# Designing a minibinder for an ArsR family regulator

The target is an ArsR family transcriptional regulator, possibly a single domain of it. Its binding site is helical, mixing hydrophobic side chains with charged ones.

Target sequence: MVVDEGVEEAEARTDRLFQALADTTRRDILRRCVREDLSVSRLAEAYPMSFAAVQKHVAVLQRAGLVVKERRGREQLVRADPDALGRARRALDGLEAAWRGRVERMSGLLAEAPETESEAQQSTEGRSR

Starting binder, 63 residues: SSSLSEEDRKLFRKFYAILAFLIEIYADDGDYDELMEELDRIMKSGSFDEMVELYEKFKRKYA

Here is the predicted structure of the unmutated complex.
Amino acid sequence: MVVDEGVEEAEARTDRLFQALADTTRRDILRRCVREDLSVSRLAEAYPMSFAAVQKHVAVLQRAGLVVKERRGREQLVRADPDALGRARRALDGLEAAWRGRVERMSGLLAEAPETESEAQQSTEGRSR
Amino acid sequence: SSSLSEEDRKLFRKFYAILAFLIEIYADDGDYDELMEELDRIMKSGSFDEMVELYEKFKRKYA
Repeated sequence: MVVDEGVEEAEARTDRLFQALADTTRRDILRRCVREDLSVSRLAEAYPMSFAAVQKHVAVLQRAGLVVKERRGREQLVRADPDALGRARRALDGLEAAWRGRVERMSGLLAEAPETESEAQQSTEGRSR
Repeated sequence: SSSLSEEDRKLFRKFYAILAFLIEIYADDGDYDELMEELDRIMKSGSFDEMVELYEKFKRKYA
């Protein structure tokens, strides 16, 4: 039970990360915030969209834990979360491990099953020119 | 057919979004275009094995 809850929470975090990073504009916003602290007003100057639209993007990034807001005087600066890049890398490592584990379990099952001669063409295809 | 199940397609799209972001942040100017072209090609082919290989290539240079 506890293990299942931990897996669901990890999947939910990865899904939020995916959703936040699926949009090209949000990836560009985050890239800028990794390099310097920027107010939402300054960010809005870089994109052909309204201030409110940029605020929605920042909120999605913030909910995913990719940025934080810091008050500085009368402005709110958007900063990349210091661990954002590490979380993205760890999420990708986890996805890779999940895929490799699936392939390994299938290979183990095939090795334990009696030899069968049918349908040996199970390999991944995708090649042509 | 046995290429990708619906669950595997979801995993594939998650992999794409996160890897694209890491390439945007880390790739040198000389590598960026090549890596993104390769990523886009893999998206069209739908090959998860090629996606993992691209990530391994990326890690060898930028890890």

Every structure and outcome here is computed, and none is measured. Each trial alters the working design, the best binder so far.

## Trial 1

Problem: Binder F21 contacts target L21, R27, L30, L85 and A88. D49 hydrogen-bonds to target W99, E56 pairs with target R100, and A63 has no stable partner. What do F21I, D49A, E56N and A63E do?

Solution: They are predicted to leave binding much the same and are not kept. Isoleucine reaches only target L21 and R27, but binder I25 picks up target L30, perhaps compensating.

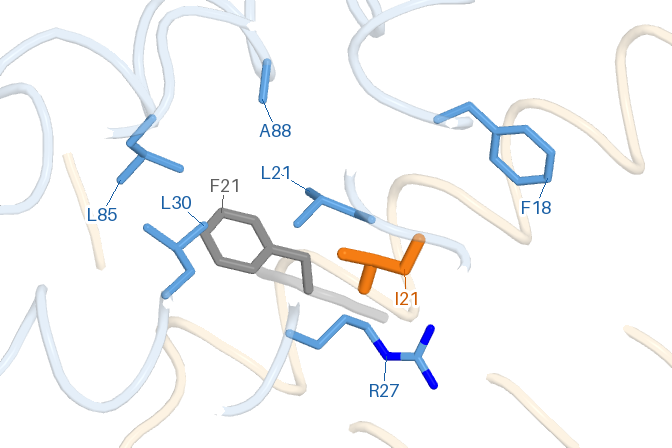
F21I, with the old side chain gray, the new one orange, and target residues including L21, R27 and L30 blue. Each close-up shows one of several predicted models, with close polar atoms joined by dashes; some don't hold up in repeat predictions, and the text doesn't count them.

## Trial 2

Problem: In the binder's first helix, D8 forms a salt bridge with target R102, and L11 touches target L95. Would D8E and L11M change anything?

Solution: The pair is predicted to improve binding and enters the working design. Glutamate keeps the bridge and rests against target W99 and R102, while methionine adds target A98 and W99. Longer reach may explain the gain.

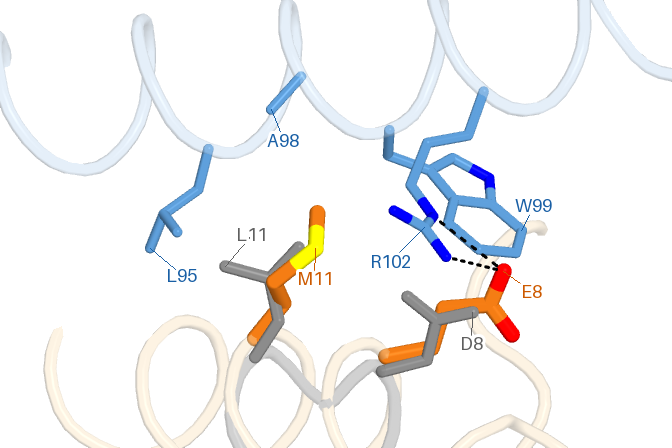
D8E and L11M beside target L95, A98, W99 and R102.

## Trial 3

Problem: Binder E8 bridges to target R102, and D49 hydrogen-bonds to target W99. How do E8N and D49P fare?

Solution: They are predicted to be harmless, but are not adopted. Both polar interactions disappear, a loss that proline's contact with target W99 may offset.

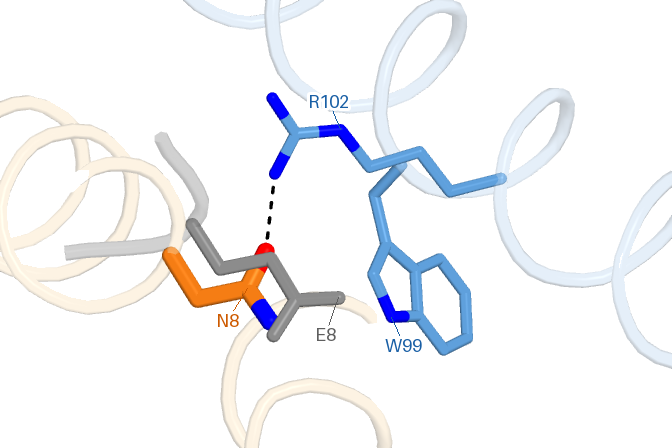
E8N near target W99 and R102.

## Trial 4

Problem: Near the start of the binder's first helix, S5 and E7 only graze target R102. What follows from S5N and E7P?

Solution: Little change in binding is expected, and the working design stands. Asparagine still skims target R102 and proline has no lasting contact, suggesting that both positions are peripheral.

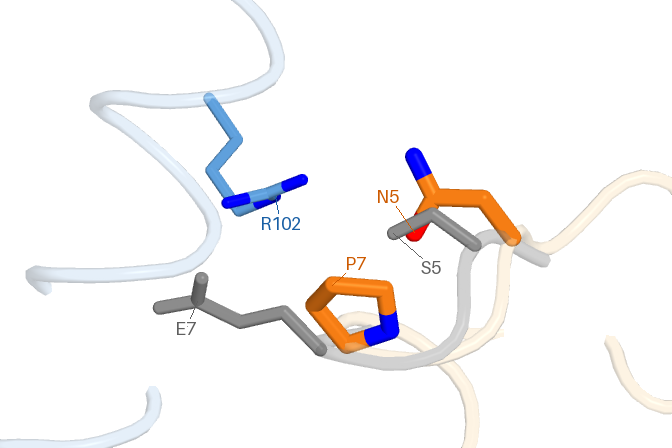
S5N and E7P with target R102.

## Trial 5

Problem: Binder E8 pairs with target R102, R13 brushes target F18, and terminal A63 has no partner. What about E8D, R13F and A63I?

Solution: Predicted binding holds level, so none is kept. Aspartate preserves the bridge, phenylalanine meets target F18, and isoleucine meets target R89. These added contacts bring no evident net benefit.

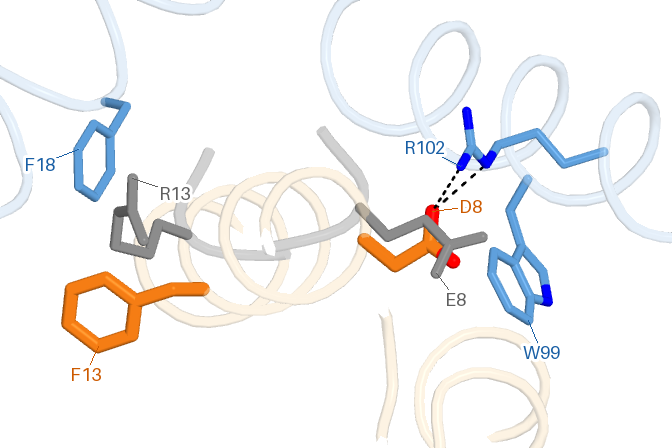
E8D and R13F with target F18, W99 and R102.

## Trial 6

Problem: Binder loop residue L4 touches target W99, while F21 sits among target L21, L30, L66, L85 and A88. Do L4E and F21L matter?

Solution: The pair is predicted to be neutral and is set aside. Glutamate makes a backbone hydrogen bond with target R102. The new leucine touches target L21, R27 and L30, which may be enough coverage there.

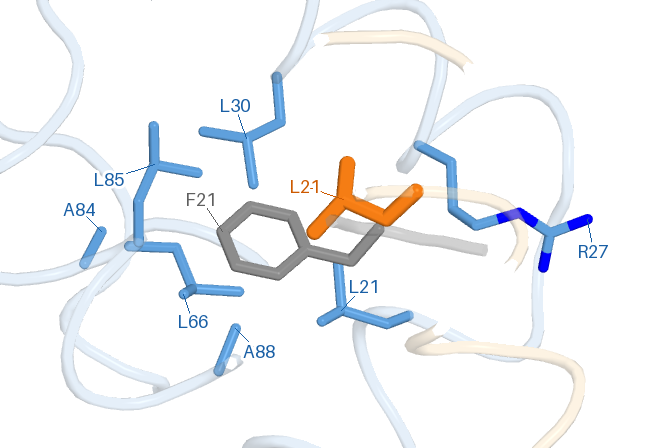
F21L among target L21, R27, L30, L66, L85 and A88.

## Trial 7

Problem: Binder F15 lies against target L92, L95 and E96, and E24 against target R27. What happens with F15M and E24Y?

Solution: They are expected to hurt binding severely and are discarded. Methionine loses target E96, and binder L22 loses target L92. Tyrosine leaves target R27 to hydrogen-bond with target D28 and R31. The new bonds may not repay the lost packing, though neither substitution is tested alone.

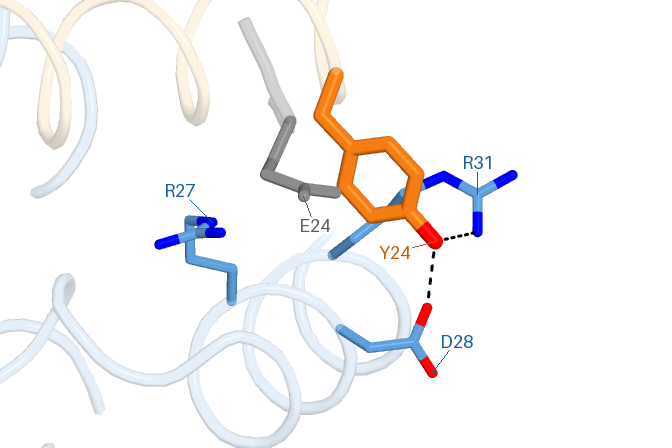
E24Y near target R27, D28 and R31.

## Trial 8

Problem: Binder F21 occupies the leucine-rich patch, E24 touches target R27, and Y26 hydrogen-bonds to target R89. How might F21E, E24W and Y26Q perform?

Solution: The set is predicted to impair binding and is dropped. Glutamate touches only target L66, tryptophan covers target R27, L30 and L66, and glutamine keeps the hydrogen bond. Placing a charge among leucines is one plausible cost.

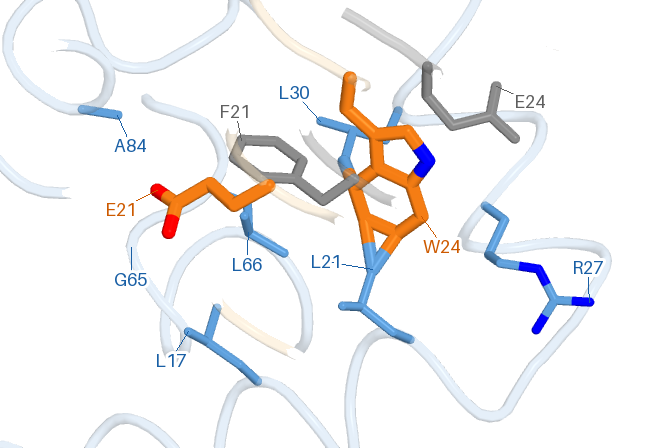
F21E and E24W with target L21, R27, L30 and L66.

## Trial 9

Problem: Y32, in the binder's second helix, grazes target R31. E56, in its third, pairs with target R100 but lies near the negative target E96. What do Y32E and E56R bring?

Solution: Both join the working design, since together they are predicted to boost binding. Binder E32 has no stable contact, while R56 bridges to target E96 and approaches the positive R100. One attraction and one repulsion remain, so the contacts leave the gain unexplained.

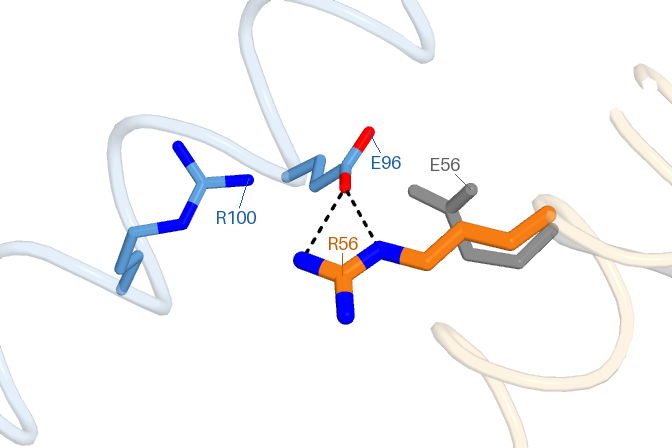
E56R beside target E96 and R100.

## Trial 10

Problem: Binder E8 engages target W99 and R102, R13 now rests on target F18, and F15 spans target L92, L95 and E96. What is the effect of E8P, R13Q and F15V?

Solution: They are predicted to diminish binding and are rejected. Proline and glutamine make no lasting contacts, and valine misses target E96. Thinner packing along the binder's first helix is a likely cause.

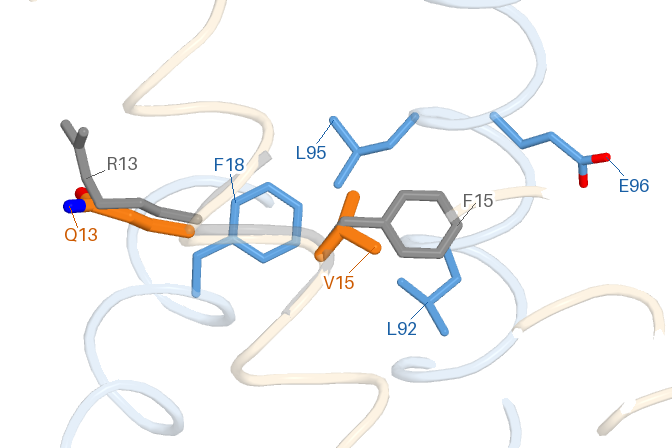
F15V and R13Q with target F18, L92, L95 and E96.

## Trial 11

Problem: Binder E8 and R56 bridge to target R102 and E96, respectively. I18 touches target L21, A88 and L92, and L22 touches target A88. Where do E8D, I18V, L22I and R56E lead?

Solution: Predicted binding barely moves, and the working design stays. Aspartate keeps its bridge, and valine and isoleucine retain their hydrophobic partners. Glutamate pairs again with target R100, which cautions against crediting arginine alone in trial 9.

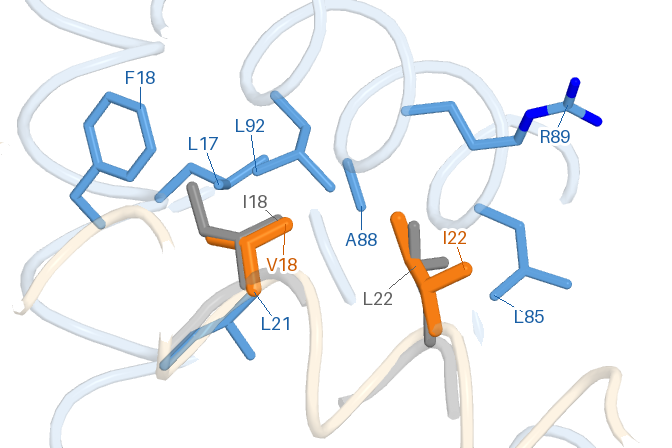
I18V and L22I among target F18, L21, A88, R89 and L92.

## Trial 12

Problem: Binder L4 touches target W99, E24 pairs with target R27, and K59 with target D93 and E96. How do L4V, E24K and K59R compare?

Solution: They are predicted to be harmful and are left behind. Valine loses contact, lysine sits near target R31, and arginine keeps only the D93 bridge while nearing target R89. Repulsion between positive charges probably contributes.

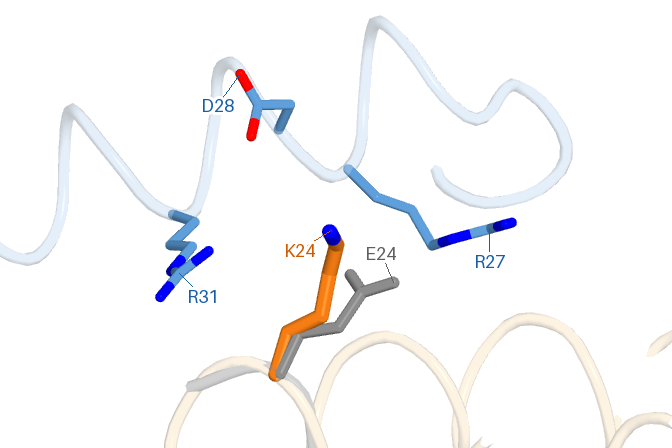
E24K with target R27, D28 and R31.

## Trial 13

Problem: Binder L19 contacts target L92, and F48 contacts target W99. What comes of L19A and F48L?

Solution: This pair is expected to hurt binding and is not retained. Leucine still meets target W99, but alanine hardly reaches target L92. The smaller side chains may leave the interface less well filled.

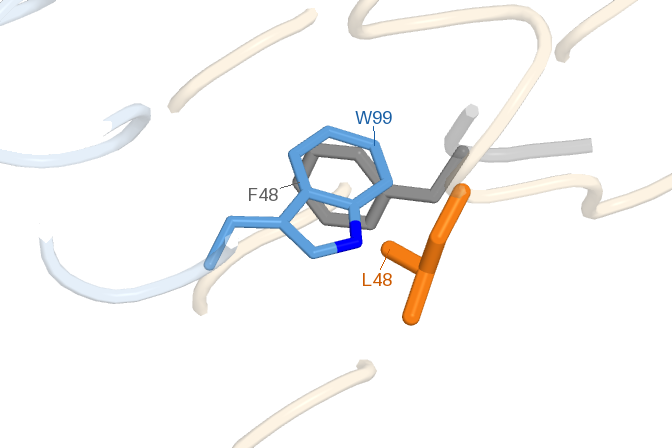
F48L beside target W99.

## Trial 14

Problem: Binder F21 touches target L21, R27, L30, L85 and A88, whereas Y62 has no regular partner. Will F21P and Y62K make a difference?

Solution: Essentially none is predicted, and neither is kept. Proline retains target L21 and R27, and lysine brushes target L85 and R89. Proline usually strains helices, so position 21 appears quite tolerant.

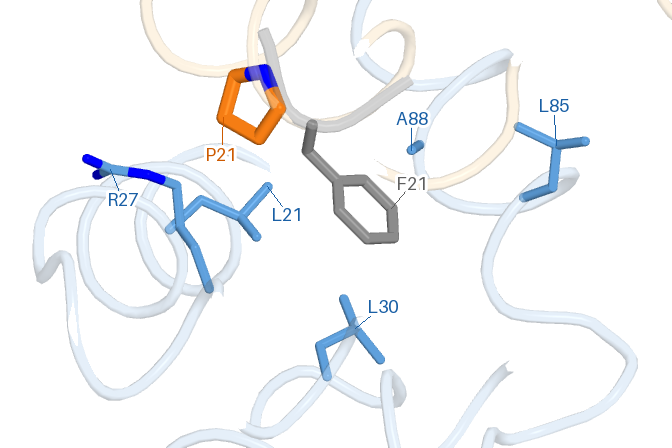
F21P among target L21, R27, L30, L85 and A88.

## Trial 15

Problem: Binder Y26 touches target L85, and F48 target W99. Y55 rests on target L92 and hydrogen-bonds to target D93 and the R89 backbone. What might Y26I, F48M and Y55W do?

Solution: They are predicted to be helpful and are carried forward. Isoleucine and methionine keep the old partners. Tryptophan covers target R89, L92 and E96 while still bonding to D93. Its broader ring may contribute, although its effect is not isolated.

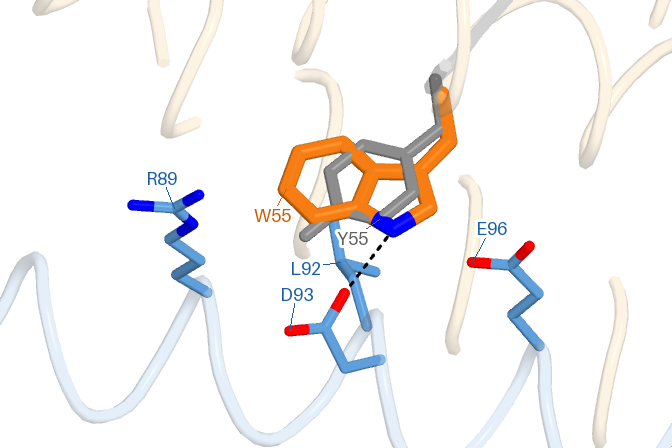
Y55W with target R89, L92, D93 and E96.

## Trial 16

Problem: Binder F21 contacts target L21, L30, L85 and A88, while binder K10, D33 and E50 lack stable target contacts. How do K10R, F21A, D33K and E50A turn out?

Solution: The set is expected to help binding and is adopted. Alanine touches target L21 and R27, and binder I25 gains target L30. The other three still have no partners. The helix may settle better, or the added net positive charge may matter, but the contacts cannot decide.

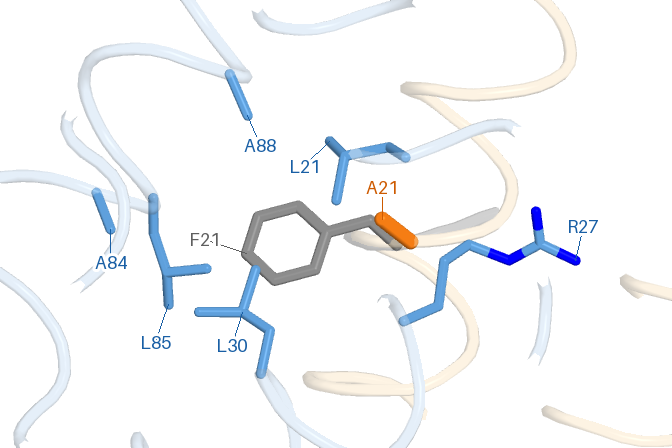
F21A among target L21, R27, L30, L85 and A88.

## What the predictions favor

The best design combines trials 2, 9, 15 and 16. Its interface is modelled with confidence, and it is predicted to bind far better than the starting binder.

Final sequence: SSSLSEEERRMFRKFYAILAALIEIIADDGDEKELMEELDRIMKSGSMDAMVELWRKFKRKYA

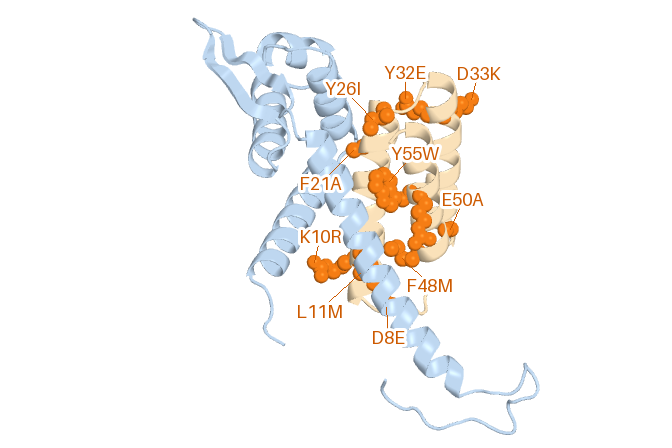
The final complex, with the target pale blue, the binder pale orange and substituted side chains as orange spheres.

The predictions favor a hydrophobic center built from the binder's first and third helices. Binder F15, I18, L19 and W55 gather around target L92, while binder M11, M48 and V52 meet target W99. Aromatic rings appear to suit positions 15 and 55. Position 21 accepts nonpolar side chains as small as alanine, with binder I25 covering target L30.

Around this center, the favored design matches charges: binder E8 and E24 face target R102 and R27, binder K14 faces target D15, and binder R56 and K59 face the target's acidic D93–E96 patch. Positions 8 and 56 tolerate some alternatives.

The predictions discourage replacing binder F15 with smaller residues, trimming L19 and F48 together, putting an acid at position 21, and making position 24 aromatic or positive. Each warning rests on substitutions made in combination.